User: The target is a DUF4817 domain-containing protein from Araneoidea: MWTPQQKAQCVSWFIETKSDTQVQRNFRTNFQRDPPSRPSIRAWHTSFMSTGSVLHKSGAGRPSTSPENVERIRP

The starting nanobody, numbered sequentially, is: QVQLQESGGGLVAAGGSLRLSCAASGNTSHLRISGWYRQAPGKERELVASILVNGRTDYADSVKGRFTISRDNAKNTVYLAMASLKPEDTAVYYCAAGLVLDPDVDLMSSDGYVYWGQGTQVTVSS

Backbone model:
């Protein structure tokens, strides 16, 4: 089970290094735990690139455990 | 790599105002959320204000109405305007920034913050 914070950190490292194996090394150093798989890191990055594009267009949302306060994705 | 640098901290009398600045440098194109945390001596670090790239903001109840977070995209700088300061606002203030992986993110949940500044001391005297 990966926390949102751990995923965000992995995506950030992937953007910086362009290397899923370097992300794994960074994860082990930073969290002192076995890292996520390389395919998982790549999938999270792919998902972020899609979600980030939608956020630039005034937001997009699906329900999670955290409610958004007033903003809604425009249809 | 992203680097965050705070400035504007200092000593101020109760009822006074300060404006903190947080300059971001490096490859910032993936950042989607920015915020200010604070940590008083002997207390846990707490998120007090956040701002999304689309301009949406949120605040901790303890600062709502007194603090305003804003961003100048041209300068890659986030601000915290603090007014009506109280001695209980005394803390080290940290700038933070990160990603949003879930568009329904709770802006006060801390879930996306991955970059941190070094902190700037704010001291409010009575």
């Amino acid at each position: 089970m990966w926390t949102p914070q751990q995923k965000a950190q992995c995506v950030s490292w992937f953007i910086e290094t362009k290397s899923d194996t370097q992300v794994q090394r960074n994860f082990r150093t930073n969290f002192q735990r076995d890292p996520p798989s390389r395919p998982s890191i790549r999938a999270w990055h792919t998902s972020f690139m899609s979600t980030g594009s939608v956020l630039h267009k005034s937001g997009a949302g699906r329900p999670s455990t955290s409610p958004e306060n007033v903003e809604r994705i425009r249809p | 790599q992203v680097q965050l640098q705070e400035s504007g901290g200092g000593l101020v009398a109760a009822g006074g105002s300060l404006r903190l600045s947080c300059a971001a440098s490096g490859n910032t194109s993936h950042l989607r959320i920015s915020g200010w945390y604070r940590q008083a001596p002997g207390k846990e670090r707490e998120l007090v204000a956040s701002i999304l790239v689309n301009g949406r903001t949120d605040y901790a109840d303890s600062v709502k109405g007194r603090f305003t977070i804003s961003r100048d995209n041209a300068k890659n700088t986030v601000y915290l305007a603090m007014a009506s300061l109280k001695p209980e606002d005394t803390a080290v203030y940290y700038c933070a920034a990160g990603l949003v992986l879930d568009p329904d993110v709770d802006l006060m949940s801390s879930d996306g913050y991955v970059y941190w500044g070094q902190g700037t001391q704010v001291t409010v005297s009575s």

How does it sit?

Advisor: Mostly through CDR3. Its Leu99 and Leu101 rest against target Phe48, Val114 covers target Ala8 and Gln9, and Tyr115 hydrogen-bonds to target Glu16. CDR1 also meets Phe48, while Arg56 in CDR2 forms a salt bridge with target Glu68. All structures and outcomes here come from computational prediction of the interface, not measurement.

User: What does H30F do?

Advisor: It is predicted to be neutral. The binder shifts, and the new ring keeps target Ser12 and Ile15 but leaves Phe48. The start remains the incumbent.

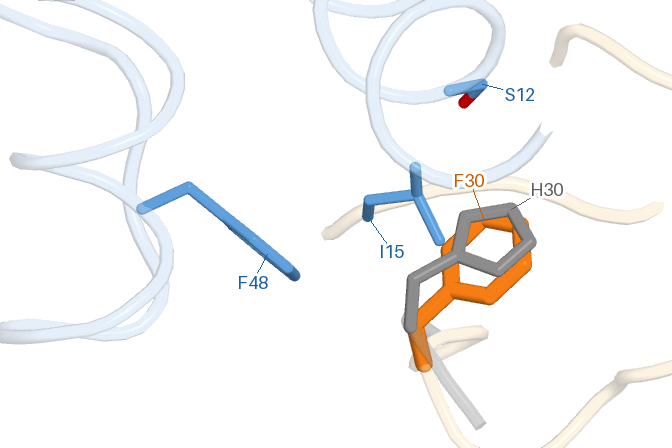
H30F near target Ser12, Ile15 and Phe48, with the old side chain gray, the new orange and the target blue. These views use one predicted model apiece and draw its polar contacts as dashes; the text goes by what most predictions agree on, which may be fewer bonds.

User: And H30L/R32Q/D102S?

Advisor: Predicted affinity holds about level, so the incumbent stays. In a shifted pose, binder Gln32 gains target Leu55 and Ser102 hydrogen-bonds through backbone to target Thr51, while Leu30 retains only target Ile15. Gains and losses may cancel.

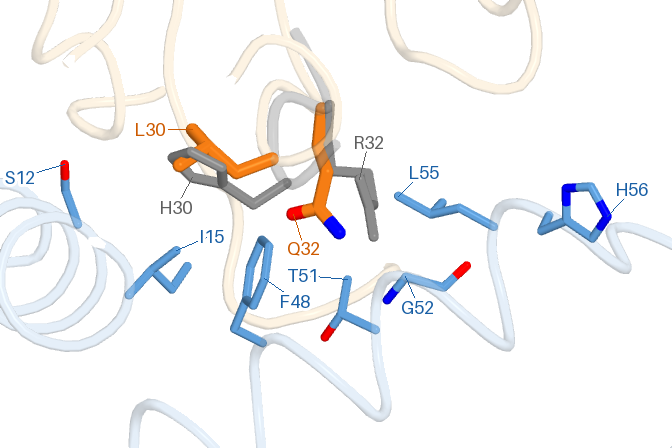
R32Q and H30L with target Ile15, Phe48 and Leu55.

User: What about V100T/P103I/Y113D?

Advisor: Computed binding goes down, and no reliable pose emerges. The original residues met target Leu55, Thr51 and Gln5, respectively, but no single edit can be blamed.

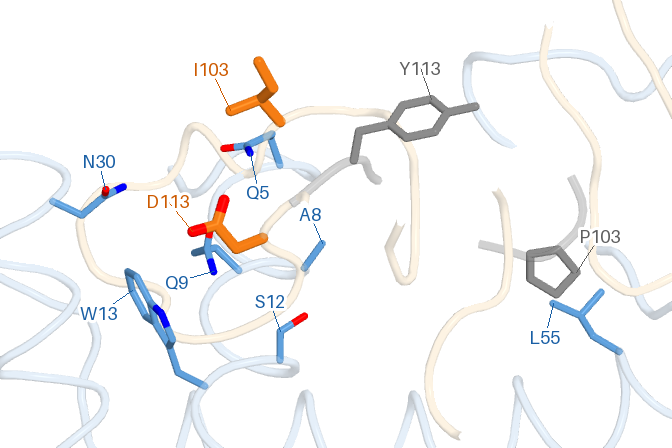
P103I and Y113D overlaid on the earlier pose, near target Gln5, Gln9 and Leu55.

User: L99Y?

Advisor: Predicted affinity falls, and the placement becomes uncertain. The leucine lay against target Val11 and Phe48, a greasy spot where tyrosine may be too bulky or polar.

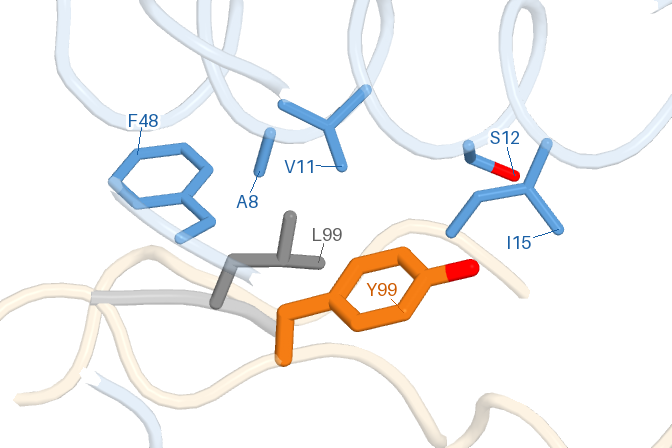
L99Y beside target Val11 and Phe48.

User: How does R32H/V105I/Y115F fare?

Advisor: It is predicted to boost binding and becomes the incumbent. Binder His32 keeps target Phe48 and adds Leu55, which CDR2 also reaches as the pose moves. Phe115, lacking a hydroxyl, gives up the bond to target Glu16, and Ile105 makes no lasting contact. Covering Leu55 may help, though the Gln32 candidate did so without a net gain.

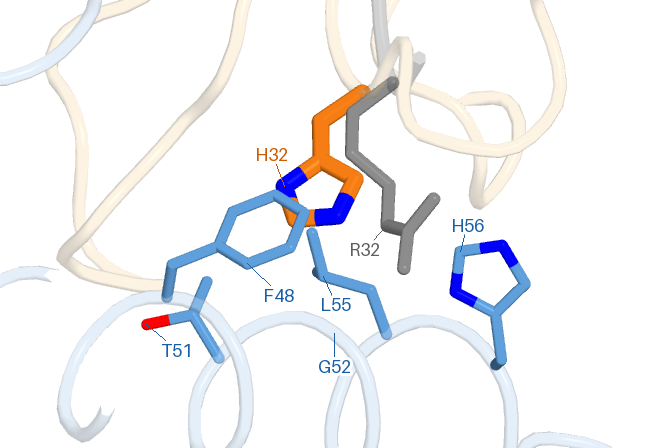
R32H with target Phe48 and Leu55.

User: And V114I on top of that?

Advisor: Computed binding goes up, and this edit is kept. Isoleucine retains target Ala8 and Gln9 and adds Gln5, so its extra carbon probably fills space along that helix.

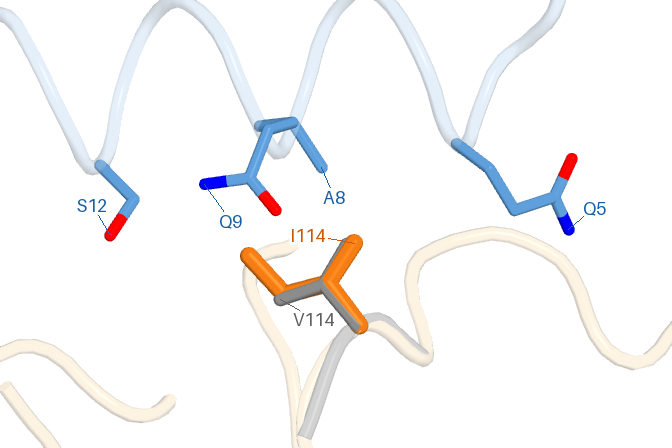
V114I, with the old binder overlaid on the new pose, by target Gln5, Ala8 and Gln9.

User: S110V?

Advisor: This is expected to be a weaker binder. The serine's backbone hydrogen bond to target Gln5 disappears, and although binder Asp111 picks one up, Leu101 loses target Val11. The branched valine may disturb the loop.

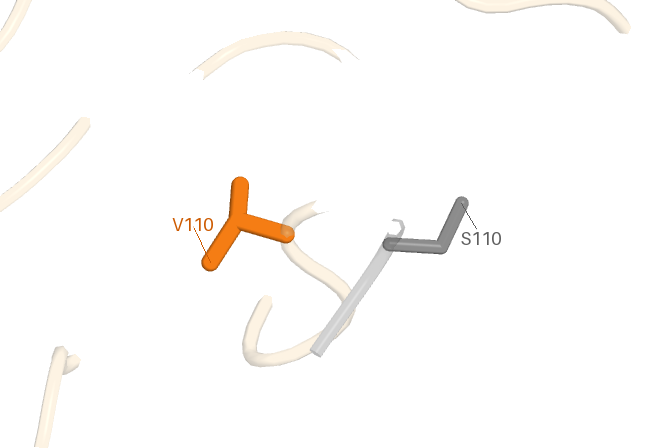
S110V, with no target residue near enough to show.

User: What happens with L99H/D111L/G112A?

Advisor: Predicted affinity falls sharply, with no dependable pose. Binder Leu99 had touched target Val11, Ser12 and Phe48, and the other two lay by target Pro4. Polar histidine may suit the leucine's site poorly, but its effect is not isolated.

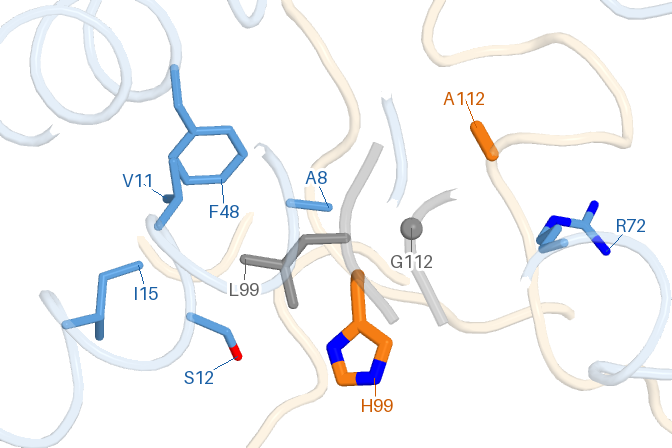
L99H and G112A with target Ala8, Val11 and Phe48.

User: V53I/I114V/F115W?

Advisor: The set is predicted to be strongly deleterious. Binder Ile53 keeps target Leu55 and His56, Trp115 settles on target Ser12, and Val114 lets go of target Gln9. Undoing the helpful isoleucine plausibly contributes, though these small contact changes hardly explain so large a drop.

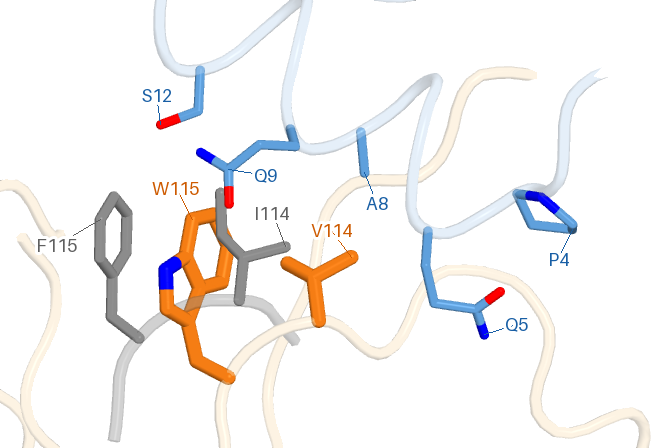
I114V and F115W near target Gln5, Ala8, Gln9 and Ser12.

User: And P103D/F115Y?

Advisor: Computed binding goes far down, and the pose is unresolved. The proline sat on target Thr51 and Val54, where a charge may be unwelcome, while the phenylalanine only grazed target Ser12. Since the start tolerated Tyr115, the aspartate is the likelier cause.

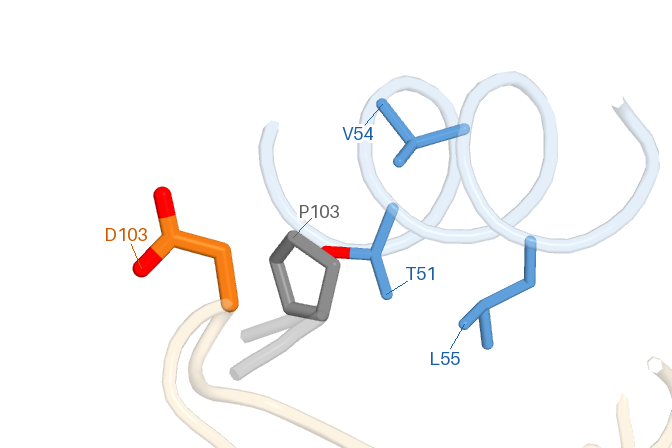
P103D overlaid on the earlier pose, beside target Thr51 and Val54.

User: What does N54Y do?

Advisor: It is predicted to diminish binding. The tyrosine extends beyond target Leu55 to His56 and Gly59, but binder Leu52 and Val53 lose Leu55. The large ring seems to displace its neighbours.

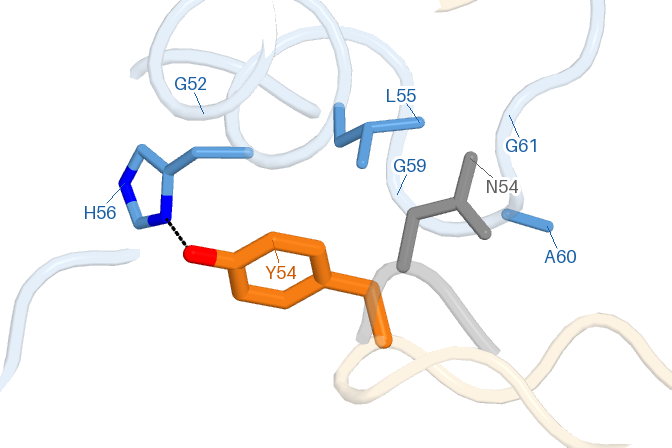
N54Y with target Leu55, His56 and Gly59.

User: I114M?

Advisor: Predicted affinity falls steeply. Methionine keeps target Ala8 and Gln9 but trades Gln5 for Ser12. A flexible, unbranched chain may fit this helix less snugly.

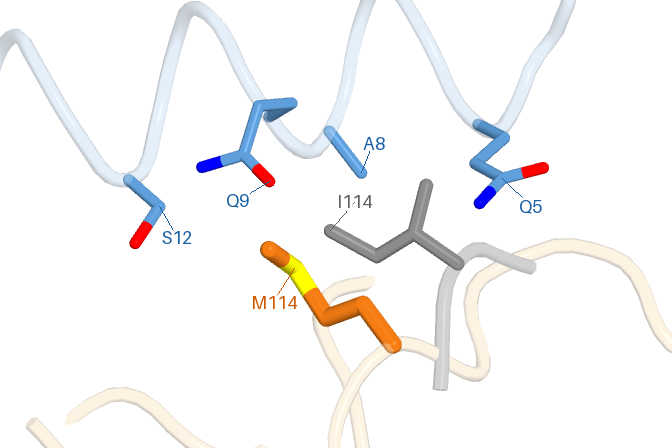
I114M against target Gln5, Ala8, Gln9 and Ser12.

User: How about L99F/P103F/G112W?

Advisor: This candidate is expected to be a much weaker binder, and it cannot be placed reliably. Large rings replace smaller residues that faced target Val11, Thr51 and Pro4, respectively, so crowding is plausible at any of them.

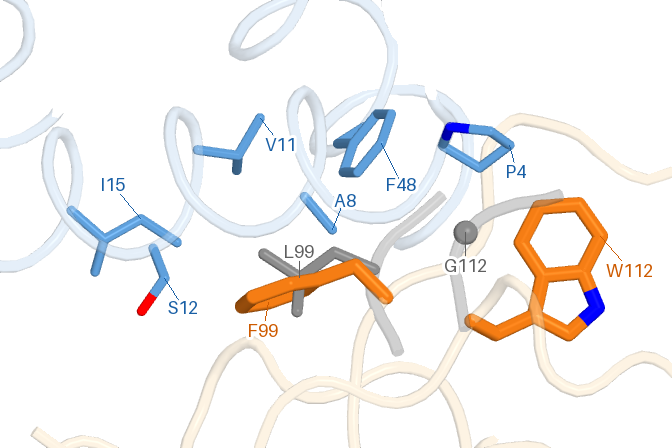
L99F and G112W near target Pro4, Val11 and Phe48.

User: R56G?

Advisor: Computed binding goes down, although the incumbent's arginine no longer has a steady target partner. The pose moves: binder His30 gains a hydrogen bond to target Ser12, but Leu101 loses target Val11 and Trp44. Glycine may act indirectly by loosening CDR2.

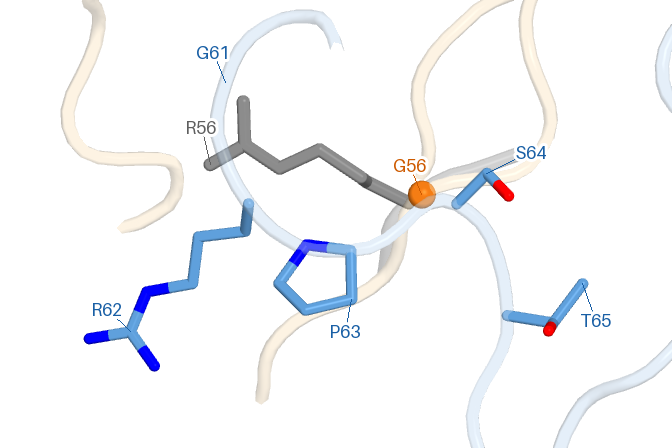
R56G near target Arg62, Pro63 and Ser64.

User: And L101S?

Advisor: It is predicted to diminish binding greatly, leaving no trustworthy pose. The leucine nestled among target Lys7, Val11, Trp44 and Phe48, with a backbone hydrogen bond to Thr51. Small, polar serine probably leaves that largely hydrophobic pocket unfilled.

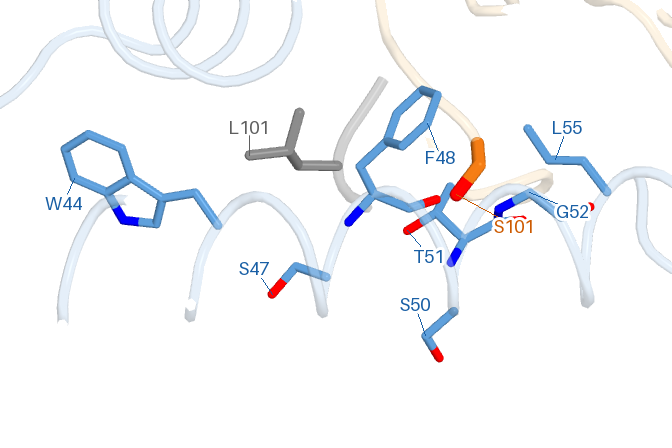
L101S overlaid on the earlier pose, with target Trp44, Phe48 and Thr51.

User: V100L/G112P?

Advisor: The pair is predicted to be beneficial and becomes the incumbent. The contacts do not explain why. Binder Leu100 only brushes target Phe48, Thr51 and Leu55, where valine rested on Thr51; Pro112 skims target Pro4, Gln5 and Ala8 as glycine did; and some contacts elsewhere vanish. Proline may stiffen CDR3, but neither edit is seen alone.

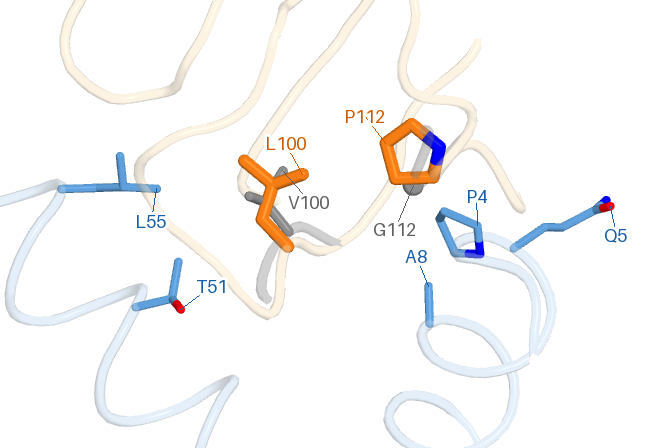
V100L and G112P with target Pro4, Gln5, Ala8, Thr51 and Leu55.

User: What about P103S/D111E/P112S?

Advisor: Predicted affinity falls a long way. Binder Ser103 keeps target Val54 but loses Thr51, Glu111 exchanges a backbone hydrogen bond with target Gln5 for contact with Pro4, and Ser112 stays at the margin. Removing both prolines may also slacken the loop.

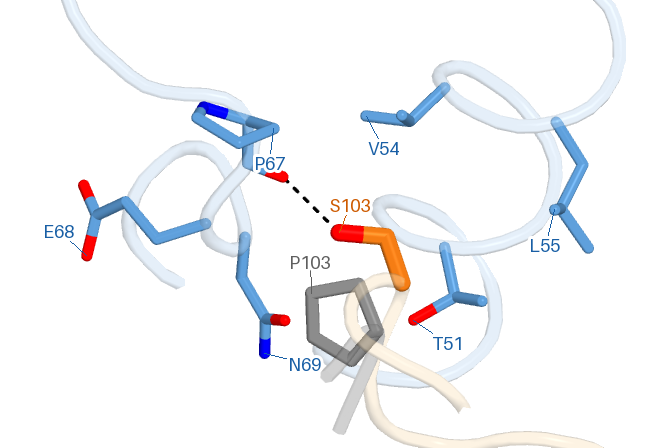
P103S beside target Thr51 and Val54.

User: Which design comes out best?

Advisor: The one carrying R32H/V100L/V105I/G112P/V114I/Y115F. Its predicted binding is far better than the start's, with moderate confidence in the modelled interface.

Its sequence is: QVQLQESGGGLVAAGGSLRLSCAASGNTSHLHISGWYRQAPGKERELVASILVNGRTDYADSVKGRFTISRDNAKNTVYLAMASLKPEDTAVYYCAAGLLLDPDIDLMSSDPYIFWGQGTQVTVSS

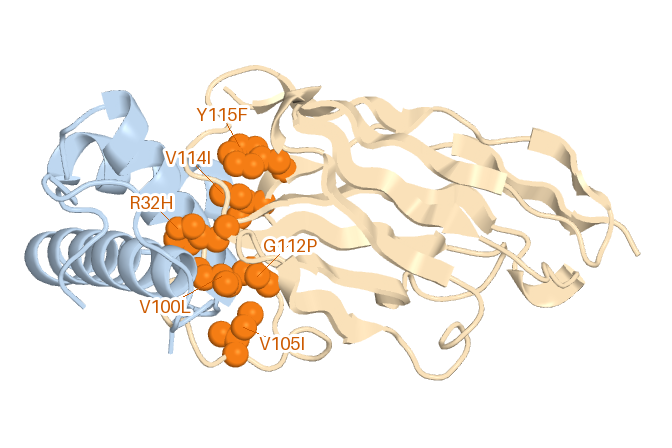
The final complex, target pale blue and binder pale orange, with side chains that differ from the start as orange spheres.

User: So what does this target want from a binder?

Advisor: The predictions favor medium-sized aliphatic side chains against its helices: binder Leu99 on target Val11 and Phe48, Leu101 by target Val11 and Trp44, and Ile114 along target Gln5, Ala8 and Gln9. Binder His32, Val53 and Asn54 cover target Leu55, while CDR3 makes backbone hydrogen bonds to target Gln5 and Thr51. Binder Pro103, on target Thr51 and Val54, looks worth keeping, as does Pro112, though both are only edited in combinations. Binder position 30 appears tolerant, and the bond from Tyr115 to target Glu16 dispensable.

On the binder, the predictions argue against rings at 99, serine at 101, methionine or valine at 114, tyrosine at 54, valine at 110 and glycine at 56.